The target is a LUD domain-containing protein.

Target sequence: MSTDDTFDEAFAAAADVSQLDRAAKSLQDNGFTVHVVDTAEQARDLVIELLPRDQAVFTALSETLRISGIAAAVEESGEFVSVRRQVGQLADDDVDGRLRLGATPDVVVGSVHAVTEDGRMVAASASGSQLGPYSAGARRAVWVVGAQKIVSDLDTALRRVRTYSLPLERRKWQAQGHDSFIGKS

Starting antibody Fv, with the heavy chain (HC) and light chain (LC) each numbered sequentially: VH: QVQLQESGPGLVKPSETLSLTCTVSGYSISDNRDLGWIRQPPGKGLEWIGSIYSEGRTYYNPSLKTRVTISVDTSKNQFSLKLSSVTAADTAVYYCARVLVTRGILTGRRILRINIWGQGTMVTVSS VL: QSALTQPPSASGSPGQSVTISCTGTSSDVGGLNYVSWYQQHPGKAPKLMIYEVSQRLSGVPDRFSGSKSGNTASLTVSGLQAEDEADYYCSSTAGNYKLVFGGGTKLTVL

Predicted complex (target, then binder):
């Protein structure tokens, strides 16, 4: 345990639950199918239930997907058609194969950097690896988001994105980054 | 490739304790213990026996509660069912299962479904 | 103990539609509560088909659909096929963390 002793106080828990419900309801109103879970491991099991076994699945680079075990389940279990596993099996000089596999998954699984209470999601990518599948029109997207990423408005969301790029925010992410799941499409 | 496999004696004498073990493969129970037992008497419907959940508590069907114990052995990646004082009415196929748990938006109530079933094992209670 | 009522049997000819009901109360089926449906072929374990009233699990044909009105959930199988002959169970959450099943419906394809 690396957090202050105040994280269990009733005032903080009640506010977090109300904020989560508002964001979840707003996402539903915006056309998302939303699921809420209590733990990162429950999120992993839900995501595994939702994902097809016979279609290509791309897992974006994300600490949330790594810590929850979703990335490993998709990439290493042998149960899924993993784009990252397929790319890793290509010959080192097969540049065309890498480009085709990376751009055309059937399903993308990722996270975002912030979700506003009015149901907006904000993502940034230093490498652009997430943006290809997001932009190229994967048929489905599944988003896994910790409750700590829920913020009141877009200005706060943009500040969290900037702060996430700085080393000073490592403490916040390690304490909070896998407590809940907000769902797909 | 998560798999659940029941094991234990197929024949149990009346008044004794039915004891079954579910071996879990494809993940570690220490990661997620949302697991349950369901039974089905021959030619009859499904009956939930009880479950253990990742929040740490065990819940039982009220009709069986006084006779049932469910426990977990994370070192062996197994969970177990004990049903005491059995009668012929406890003859059934017994399934272990993984329970998927979500939280209802606005209500806060937990929503349950079974997304993975074991193959089932027949237990006959006969003298 | 089953708190959910299903008809014990249902039948239809190939290509027809059949609806199986699951009736409970406001505390398990009605309101914001959710219902799941399981299919069980003879000698096999059940498998999840529909969750959260109407959501099909990946790989389930779109001829299976779920709905709810008041305290009654319904599973409709359209375009009935021979392999749909099976037992069908509804399920919900009773209170917090407790599962309940319907009594089951044997669907016969004529």
């Amino acid at each position: 345990m690396s957090t202050d002793d105040t994280f269990d106080e009733a005032f903080a828990a009640a506010a977090d639950v109300s904020q989560l419900d508002r964001a979840a309801k707003s996402l539903q109103d915006n056309g998302f199918t939303v699921h809420v879970v209590d733990t990162a491991e429950q999120a992993r099991d839900l995501v595994i239930e939702l994902l097809p076994r016979d279609q290509a699945v791309f897992t974006a680079l994300s600490e949330t997907l790594r810590i929850s075990g979703i990335a490993a389940a998709v990439e290493e279990s042998g149960e899924f058609v993993s784009v990252r596993r397929q790319v890793g099996q290509l010959a080192d000089d097969d540049v065309d194969g890498r480009l085709r596999l990376g751009a055309t998954p059937d399903v993308v699984v990722g996270s975002v950097h912030a979700v506003t209470e009015d149901g907006r999601m904000v993502a940034a990518s230093a490498s652009g690896s997430q943006l290809g599948p997001y932009s190229a029109g994967a048929r489905r997207a599944v988003w896994v988001v910790g409750a700590q990423k829920i913020v009141s408005d877009l200005d706060t969301a943009l500040r969290r994105v900037r702060t996430y790029s700085l080393p000073l925010e490592r403490r916040k992410w390690q304490a909070q980054g896998h407590d809940s799941f907000i769902g797909k499409s | 490739q998560v798999q659940l496999q029941e094991s234990g004696p197929g024949l149990v004498k009346p008044s004794e304790t039915l004891s079954l073990t579910c071996t879990v493969s494809g993940y570690s129970i220490s990661d997620n213990r949302d697991l349950g037992w369901i039974r089905q008497p021959p030619g009859k419907g499904l009956e939930w026996i009880g479950s253990i959940y990742s929040e740490g508590r065990t819940y039982y069907n009220p009709s069986l509660k006084t006779r049932v114990t469910i426990s977990v052995d994370t070192s062996k990646n197994q969970f177990s069912l004990k049903l005491s004082s059995v009668t012929a009415a406890d003859t059934a196929v017994y399934y272990c299962a993984r329970v998927l748990v979500t939280r209802g938006i606005l209500t806060g109530r937990r929503i349950l479904r079974i997304n993975i079933w074991g193959q089932g094992t027949m237990v006959t209670v006969s003298s | 103990q089953s708190a959910l009522t299903q008809p014990p049997s249902a039948s239809g000819s190939p290509g027809q539609s059949v609806t199986i009901s699951c009736t409970g109360t406001s505390s398990d089926v009605g309101g914001l509560n959710y219902v799941s449906w399981y299919q069980q072929h003879p000698g096999k374990a059940p498998k999840l088909m529909i969750y959260e009233v109407s959501q099909r699990l990946s790989g389930v044909p779109d001829r299976f659909s779920g709905s709810k009105s008041g305290n009654t959930a319904s599973l409709t199988v359209s375009g009935l096929q021979a392999e749909d002959e099976a037992d069908y169970y509804c399920s919900s959450t009773a209170g917090n963390y407790k599962l309940v099943f319907g009594g089951g419906t044997k669907l016969t394809v004529l």

All structures and outcomes described here were predicted by computation, and none was measured.

## Candidate 1

HC Asn32 to Tyr, Arg103 to Lys, Leu106 to Ile and Arg110 to Lys gave a variant predicted to bind far worse than the starting design. It could not be placed reliably on the target.

In the starting design, HC Asn32 in CDR-H1 hydrogen-bonded to target Asp45. In CDR-H3, Arg103 formed a salt bridge with target Asp21 and a backbone hydrogen bond with Val36, Leu106 held Asp21 through its backbone, and Arg110 paired with Asp38. Lysine keeps arginine's charge but lacks its broad hydrogen-bonding group, which may matter against these aspartates. No single change could be blamed.

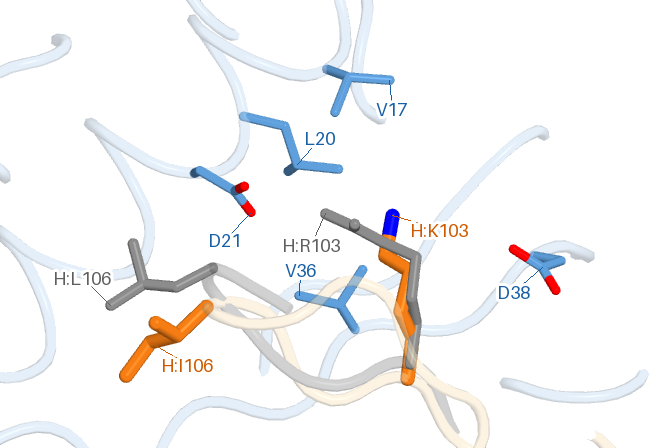
HC Arg103 to Lys and Leu106 to Ile, overlaid on the earlier pose near target Asp21, Val36 and Asp38, with old side chains gray, new ones orange and target residues blue. The close-ups each come from a single predicted structure, whose polar contacts are dashed; the description keeps to bonds found in a majority of the models.

## Candidate 2

For HC Ile105 to Met with LC Ser58 to Leu, the predicted outcome was a loss relative to the starting design.

HC Ile105 had nestled against target Ala24, Gln28, Val34 and Val36, whereas methionine reached only Ala24. LC Leu58 in CDR-L2 rested on target Pro52, which serine had only grazed. HC Leu106 also lost its hydrogen bond to target Asp21, and HC Asn115 its packing against Glu49. Branched isoleucine probably filled its mostly nonpolar patch better than flexible methionine.

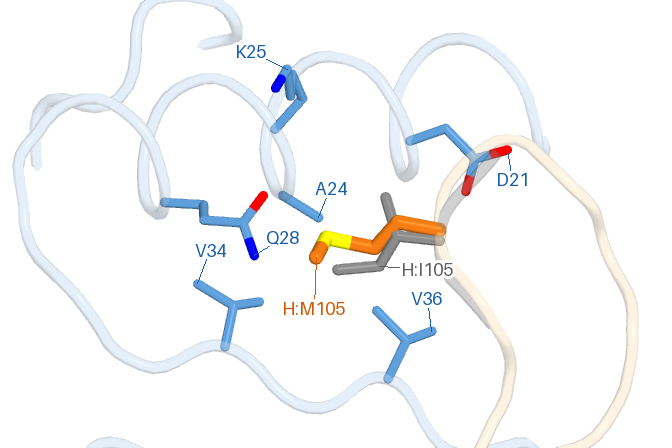
HC Ile105 to Met beside target Ala24, Gln28, Val34 and Val36.

## Candidate 3

The computed effect of HC Arg33 to Ile and Gly108 to Ser was favorable, and both changes were carried forward.

Neither position, in CDR-H1 and CDR-H3 respectively, touched the target steadily before or after, and HC Ile105 even slipped off target Val36. The contacts did not explain the gain, though altered loop shape is a possibility.

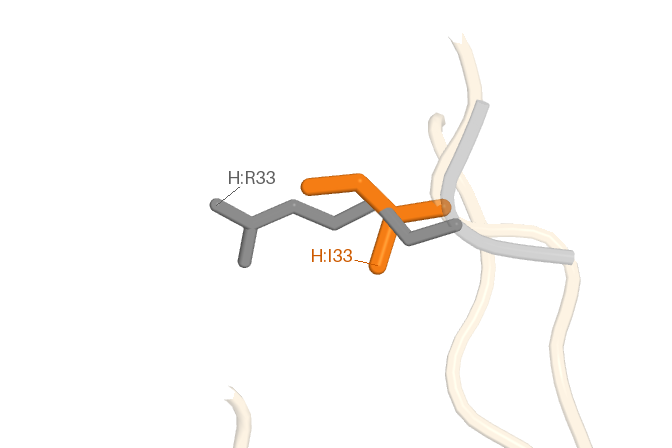
HC Arg33 to Ile, with no target residue near enough to be drawn.

## Candidate 4

With HC Arg113 to Ile and LC Gly31 to Asp, predicted binding fell far below that of the best design so far, and no dependable pose emerged.

HC Arg113 in CDR-H3 had formed a salt bridge with target Glu49, which isoleucine cannot do. LC Gly31 in CDR-L1 had made no steady contact, but aspartate would limit backbone freedom and add negative charge to a binder facing an acidic surface. Either change could have been responsible.

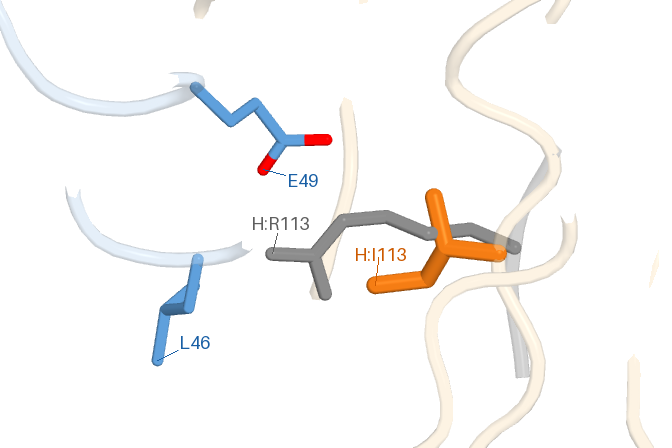
HC Arg113 to Ile, overlaid on the earlier pose near target Leu46 and Glu49.

## Candidate 5

HC Asn32 to Lys, Leu100 to His, Arg103 to Ile and Thr107 to Arg produced a large predicted loss against the best design so far. The model found no convincing way to seat this variant.

HC Asn32 had bonded to target Asp45, Leu100 in CDR-H3 had lain against Leu46 and Glu49, and Thr107 had only brushed Asp21. Isoleucine at HC 103 removed the charge that paired with Asp21, while histidine put a polar ring where leucine had packed. Both were plausible costs, but neither was tested alone.

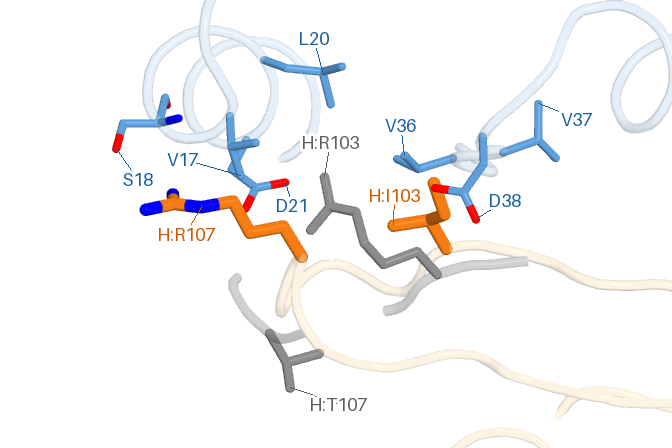
HC Arg103 to Ile and Thr107 to Arg, overlaid on the earlier pose near target Asp21, Val36 and Asp38.

## Candidate 6

The modelled effect of HC Leu106 to Trp and Arg113 to Lys was neutral, so neither was kept.

HC Trp106 retained the backbone bond to target Asp21 and spread its ring over Ser18 and Arg22, while HC Lys113 lost the salt bridge to Glu49. Elsewhere, HC Leu100 gained packing against target Asp45, HC Ile105 against Asp21, and LC Tyr51 against Leu50. The added packing may have offset the lost bridge, or the bridge may have mattered little.

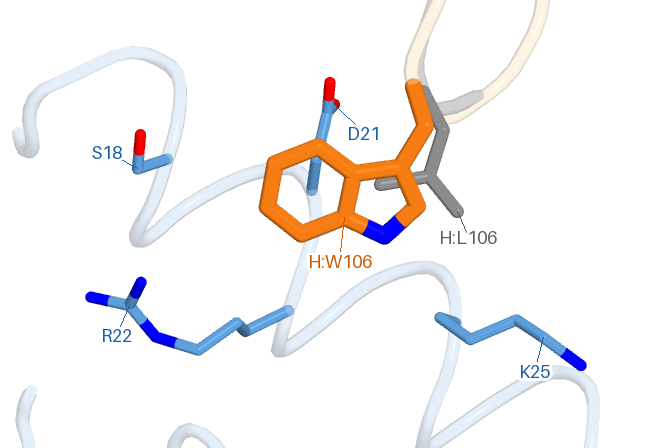
HC Leu106 to Trp beside target Ser18, Asp21 and Arg22.

## Candidate 7

The variant combining HC Leu35 to Trp, Val99 to Leu and Leu106 to Gly with LC Tyr51 to Trp was predicted to outperform the best design so far. All four changes were carried forward.

LC Tyr51, a framework residue, had only skimmed the target. The larger tryptophan ring packed against target Leu46, Glu49 and Leu50, a likely but unisolated source of the gain. HC Gly106 kept the backbone bond to Asp21 without a side chain, and HC 35 and 99 stayed out of steady contact.

HC Tyr27 in CDR-H1 gained hydrogen bonds to target Arg44 and Asp45, while HC Asn32 let go of Asp45. HC Arg113 lost its bridge to Glu49, suggesting that this pairing was dispensable.

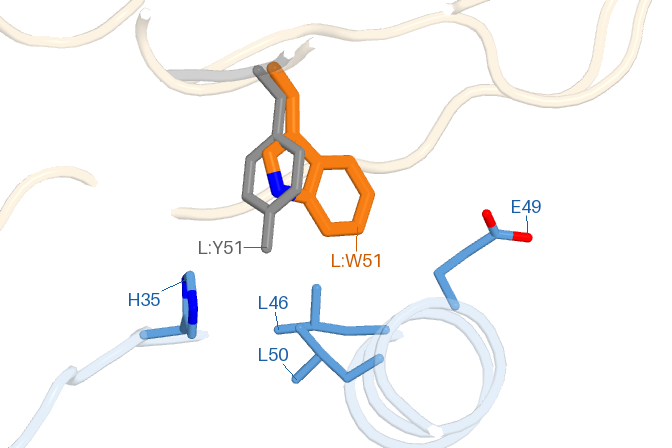
LC Tyr51 to Trp beside target His35, Leu46, Glu49 and Leu50.

## Candidate 8

For HC Gly104 to Glu with LC Lys98 to Asn, the predicted outcome was a gain over the best design so far, and both were retained.

Neither position, in CDR-H3 and CDR-L3 respectively, contacted the target steadily in either form. However, HC Ile105 regained its packing against target Val36. Replacing the neighboring glycine may have steadied the loop, although the contacts left the cause uncertain.

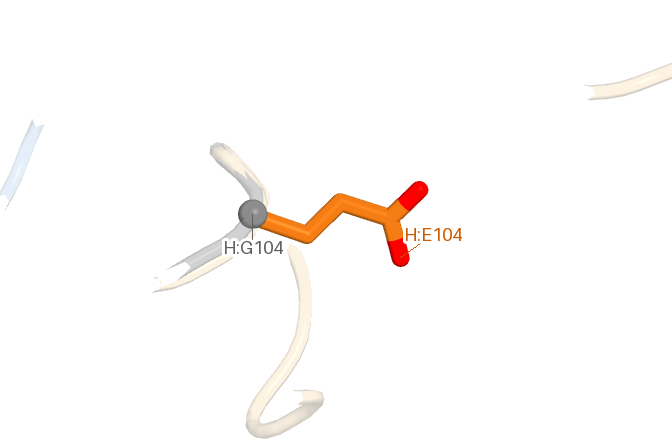
HC Gly104 to Glu, with no target residue within drawing range.

## Candidate 9

The computed effect of HC Tyr53 to Glu and Leu100 to Phe was strongly detrimental relative to the best design so far.

HC Tyr53 in CDR-H2 had rested on target Thr39, and glutamate lost that contact. HC Leu100 had packed against target Asp45 and Glu49, whereas phenylalanine met Asp45 and Leu46. HC Tyr27 also lost packing against target Arg44, HC Arg98 its packing against Asp45, and HC Asp34 its hydrogen bond to Gln42. The rigid ring may have disturbed the fit along this helix.

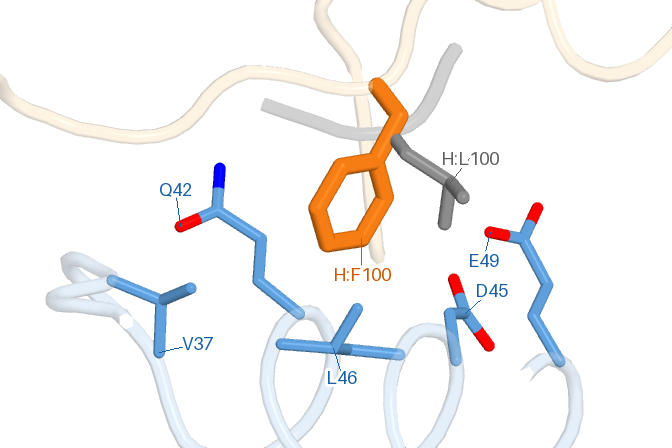
HC Leu100 to Phe beside target Gln42, Asp45, Leu46 and Glu49.

## Candidate 10

The HC Leu100 to Phe and Thr107 to Val variant was predicted to bind much less well than the best design so far.

HC Val107 only brushed target Asp21, as threonine had. HC Phe100 again traded Glu49 for Leu46, and HC Arg98 again lost packing against Asp45. The same pattern with a different accompanying change made phenylalanine the likely culprit, perhaps too bulky for this spot.

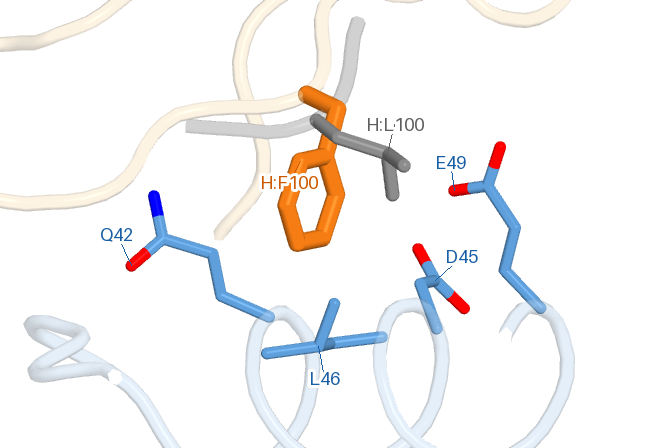
HC Leu100 to Phe near target Asp45, Leu46 and Glu49.

## Candidate 11

HC Asn32 to Tyr, Leu100 to Ala, Gly106 to Lys and Arg110 to Asn brought a large predicted loss against the best design so far. The binding pose was left unresolved.

HC Asn32 had by now settled against target Thr39 with a backbone hydrogen bond, where tyrosine might crowd it. Alanine would shrink the packing of HC 100 against Asp45 and Glu49, lysine added bulk where HC 106 bonded to Asp21, and asparagine at HC 110 could not form the salt bridge to Asp38. These effects could not be separated.

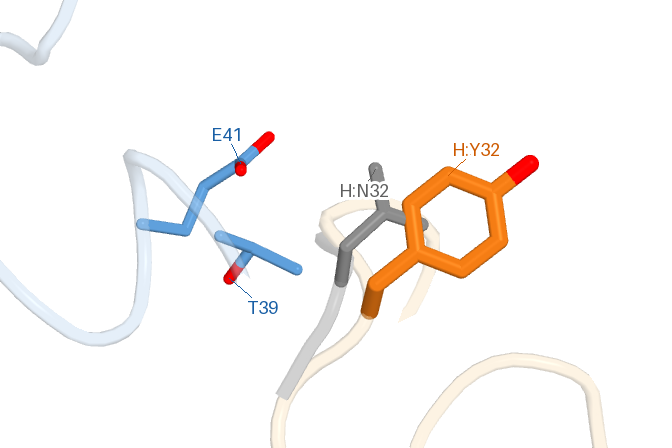
HC Asn32 to Tyr, overlaid on the earlier pose near target Thr39 and Glu41.

## Candidate 12

The modelled effect of HC Thr102 to His, Arg103 to Tyr and Gly106 to Arg with LC Ser58 to Tyr was severely detrimental compared with the best design so far. No trustworthy pose was obtained.

HC Thr102 had lightly touched target His35 through Val37 and Leu46, and LC Ser58 had skirted Glu49, Leu51 and Pro52, so rings at either site may have been too large. HC Gly106 had bonded to target Asp21, and tyrosine at HC 103 gave up the salt bridge to that same residue. Every replacement of Arg103 had ended without a reliable pose, though always alongside other changes.

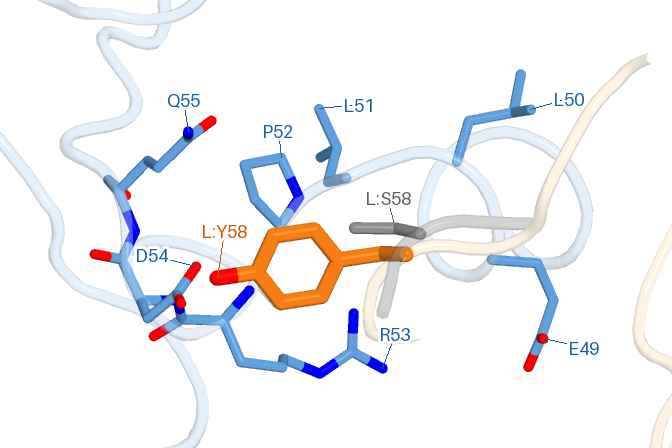
LC Ser58 to Tyr, overlaid on the earlier pose near target Glu49, Leu51 and Pro52.

## Candidate 13

With HC Asp31 to His, Gly106 to Ser, Arg110 to Gly and Asn115 to Phe, the variant was predicted to fall far short of the best design so far.

HC His31 lost the salt bridge to target Arg44, and Gly110 lost the one to Asp38, although HC Arg103 picked up Asp38. HC Ser106 no longer bonded to Asp21. HC Phe115 in CDR-H3 packed against Asp45 and Glu49 but lacked asparagine's hydrogen bond to Glu49, and HC Tyr27 and Arg98 both lost contacts with Asp45. New packing apparently could not replace the polar interactions on this charged surface.

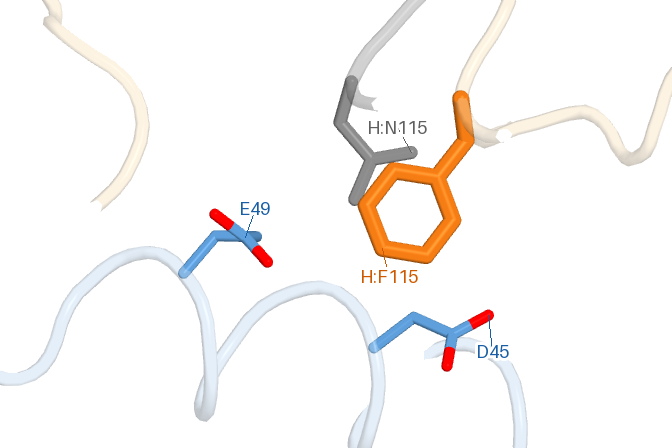
HC Asn115 to Phe beside target Asp45 and Glu49.

## Candidate 14

For HC Tyr53 to Gln with LC Leu57 to Met, the predicted outcome against the best design so far was a wash, and neither was kept.

HC Gln53 gave up the packing against target Thr39, while LC Met57 in CDR-L2 settled onto Glu49, which leucine had only grazed. These may have canceled, or both may have been minor. This also hinted that losing the Thr39 contact was not the main problem in candidate 9.

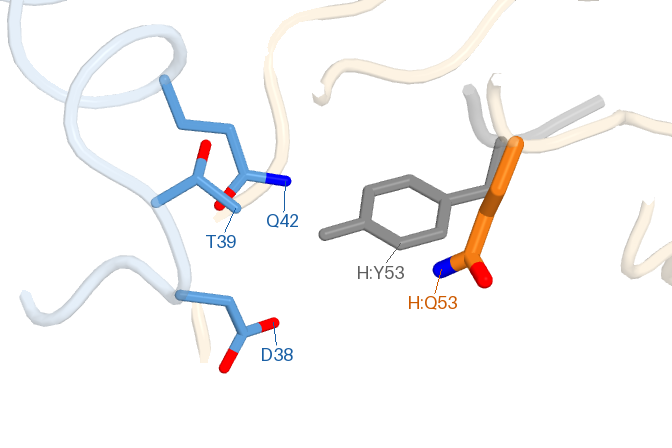
HC Tyr53 to Gln near target Asp38, Thr39 and Gln42.

## The final design

Candidate 8 was the best overall, with a confidently modelled interface and far better predicted binding than the start. It carried HC Arg33 to Ile, Leu35 to Trp, Val99 to Leu, Gly104 to Glu, Leu106 to Gly and Gly108 to Ser, plus LC Tyr51 to Trp and Lys98 to Asn. In this model, HC Ile33 also packed against target Glu41 and Gln42.

Final sequence: VH: QVQLQESGPGLVKPSETLSLTCTVSGYSISDNIDWGWIRQPPGKGLEWIGSIYSEGRTYYNPSLKTRVTISVDTSKNQFSLKLSSVTAADTAVYYCARLLVTREIGTSRRILRINIWGQGTMVTVSS VL: QSALTQPPSASGSPGQSVTISCTGTSSDVGGLNYVSWYQQHPGKAPKLMIWEVSQRLSGVPDRFSGSKSGNTASLTVSGLQAEDEADYYCSSTAGNYNLVFGGGTKLTVL

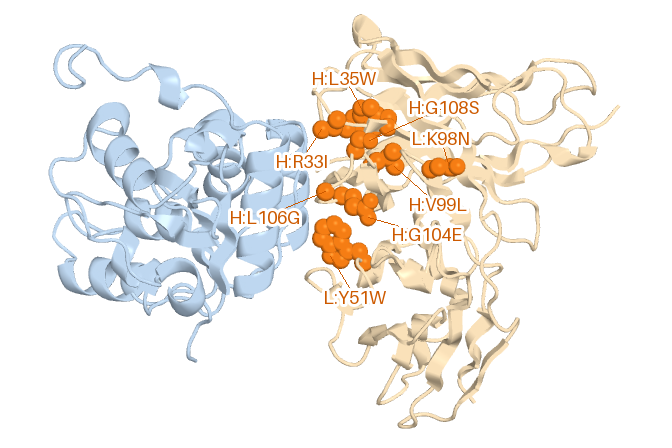
The whole final complex, with the target pale blue, the binder pale orange and side chains that differ from the start as orange spheres.

## What this target wants

The predictions favored arginines facing the target's aspartates: HC Arg103 at Asp21, Arg98 at Asp45 and Arg110 at Asp38. Around them, the best design kept polar partners, with HC Asp31 at target Arg44, HC Tyr27 at Arg44 and Asp45, HC Asp34 at Gln42, HC Asn115 at Glu49 and LC Glu52 at His35. Backbone bonds tied HC Asn32 to target Thr39, HC Arg103 to Val36 and HC 106 to Asp21, the last needing no side chain.

For packing, they favored branched aliphatic residues at HC 105, against target Ala24, Val34 and Val36, and at HC 100, against the Asp45 to Glu49 stretch of helix. A broad aromatic ring at LC 51 suited target Leu46 and Leu50. The HC Arg113 bridge and HC Tyr53 packing appeared more expendable.

The predictions argued against phenylalanine at HC 100, methionine at HC 105, and replacing HC Arg103 or Arg110, even with lysine. Because every candidate combined changes, these preferences for single positions remain inferences.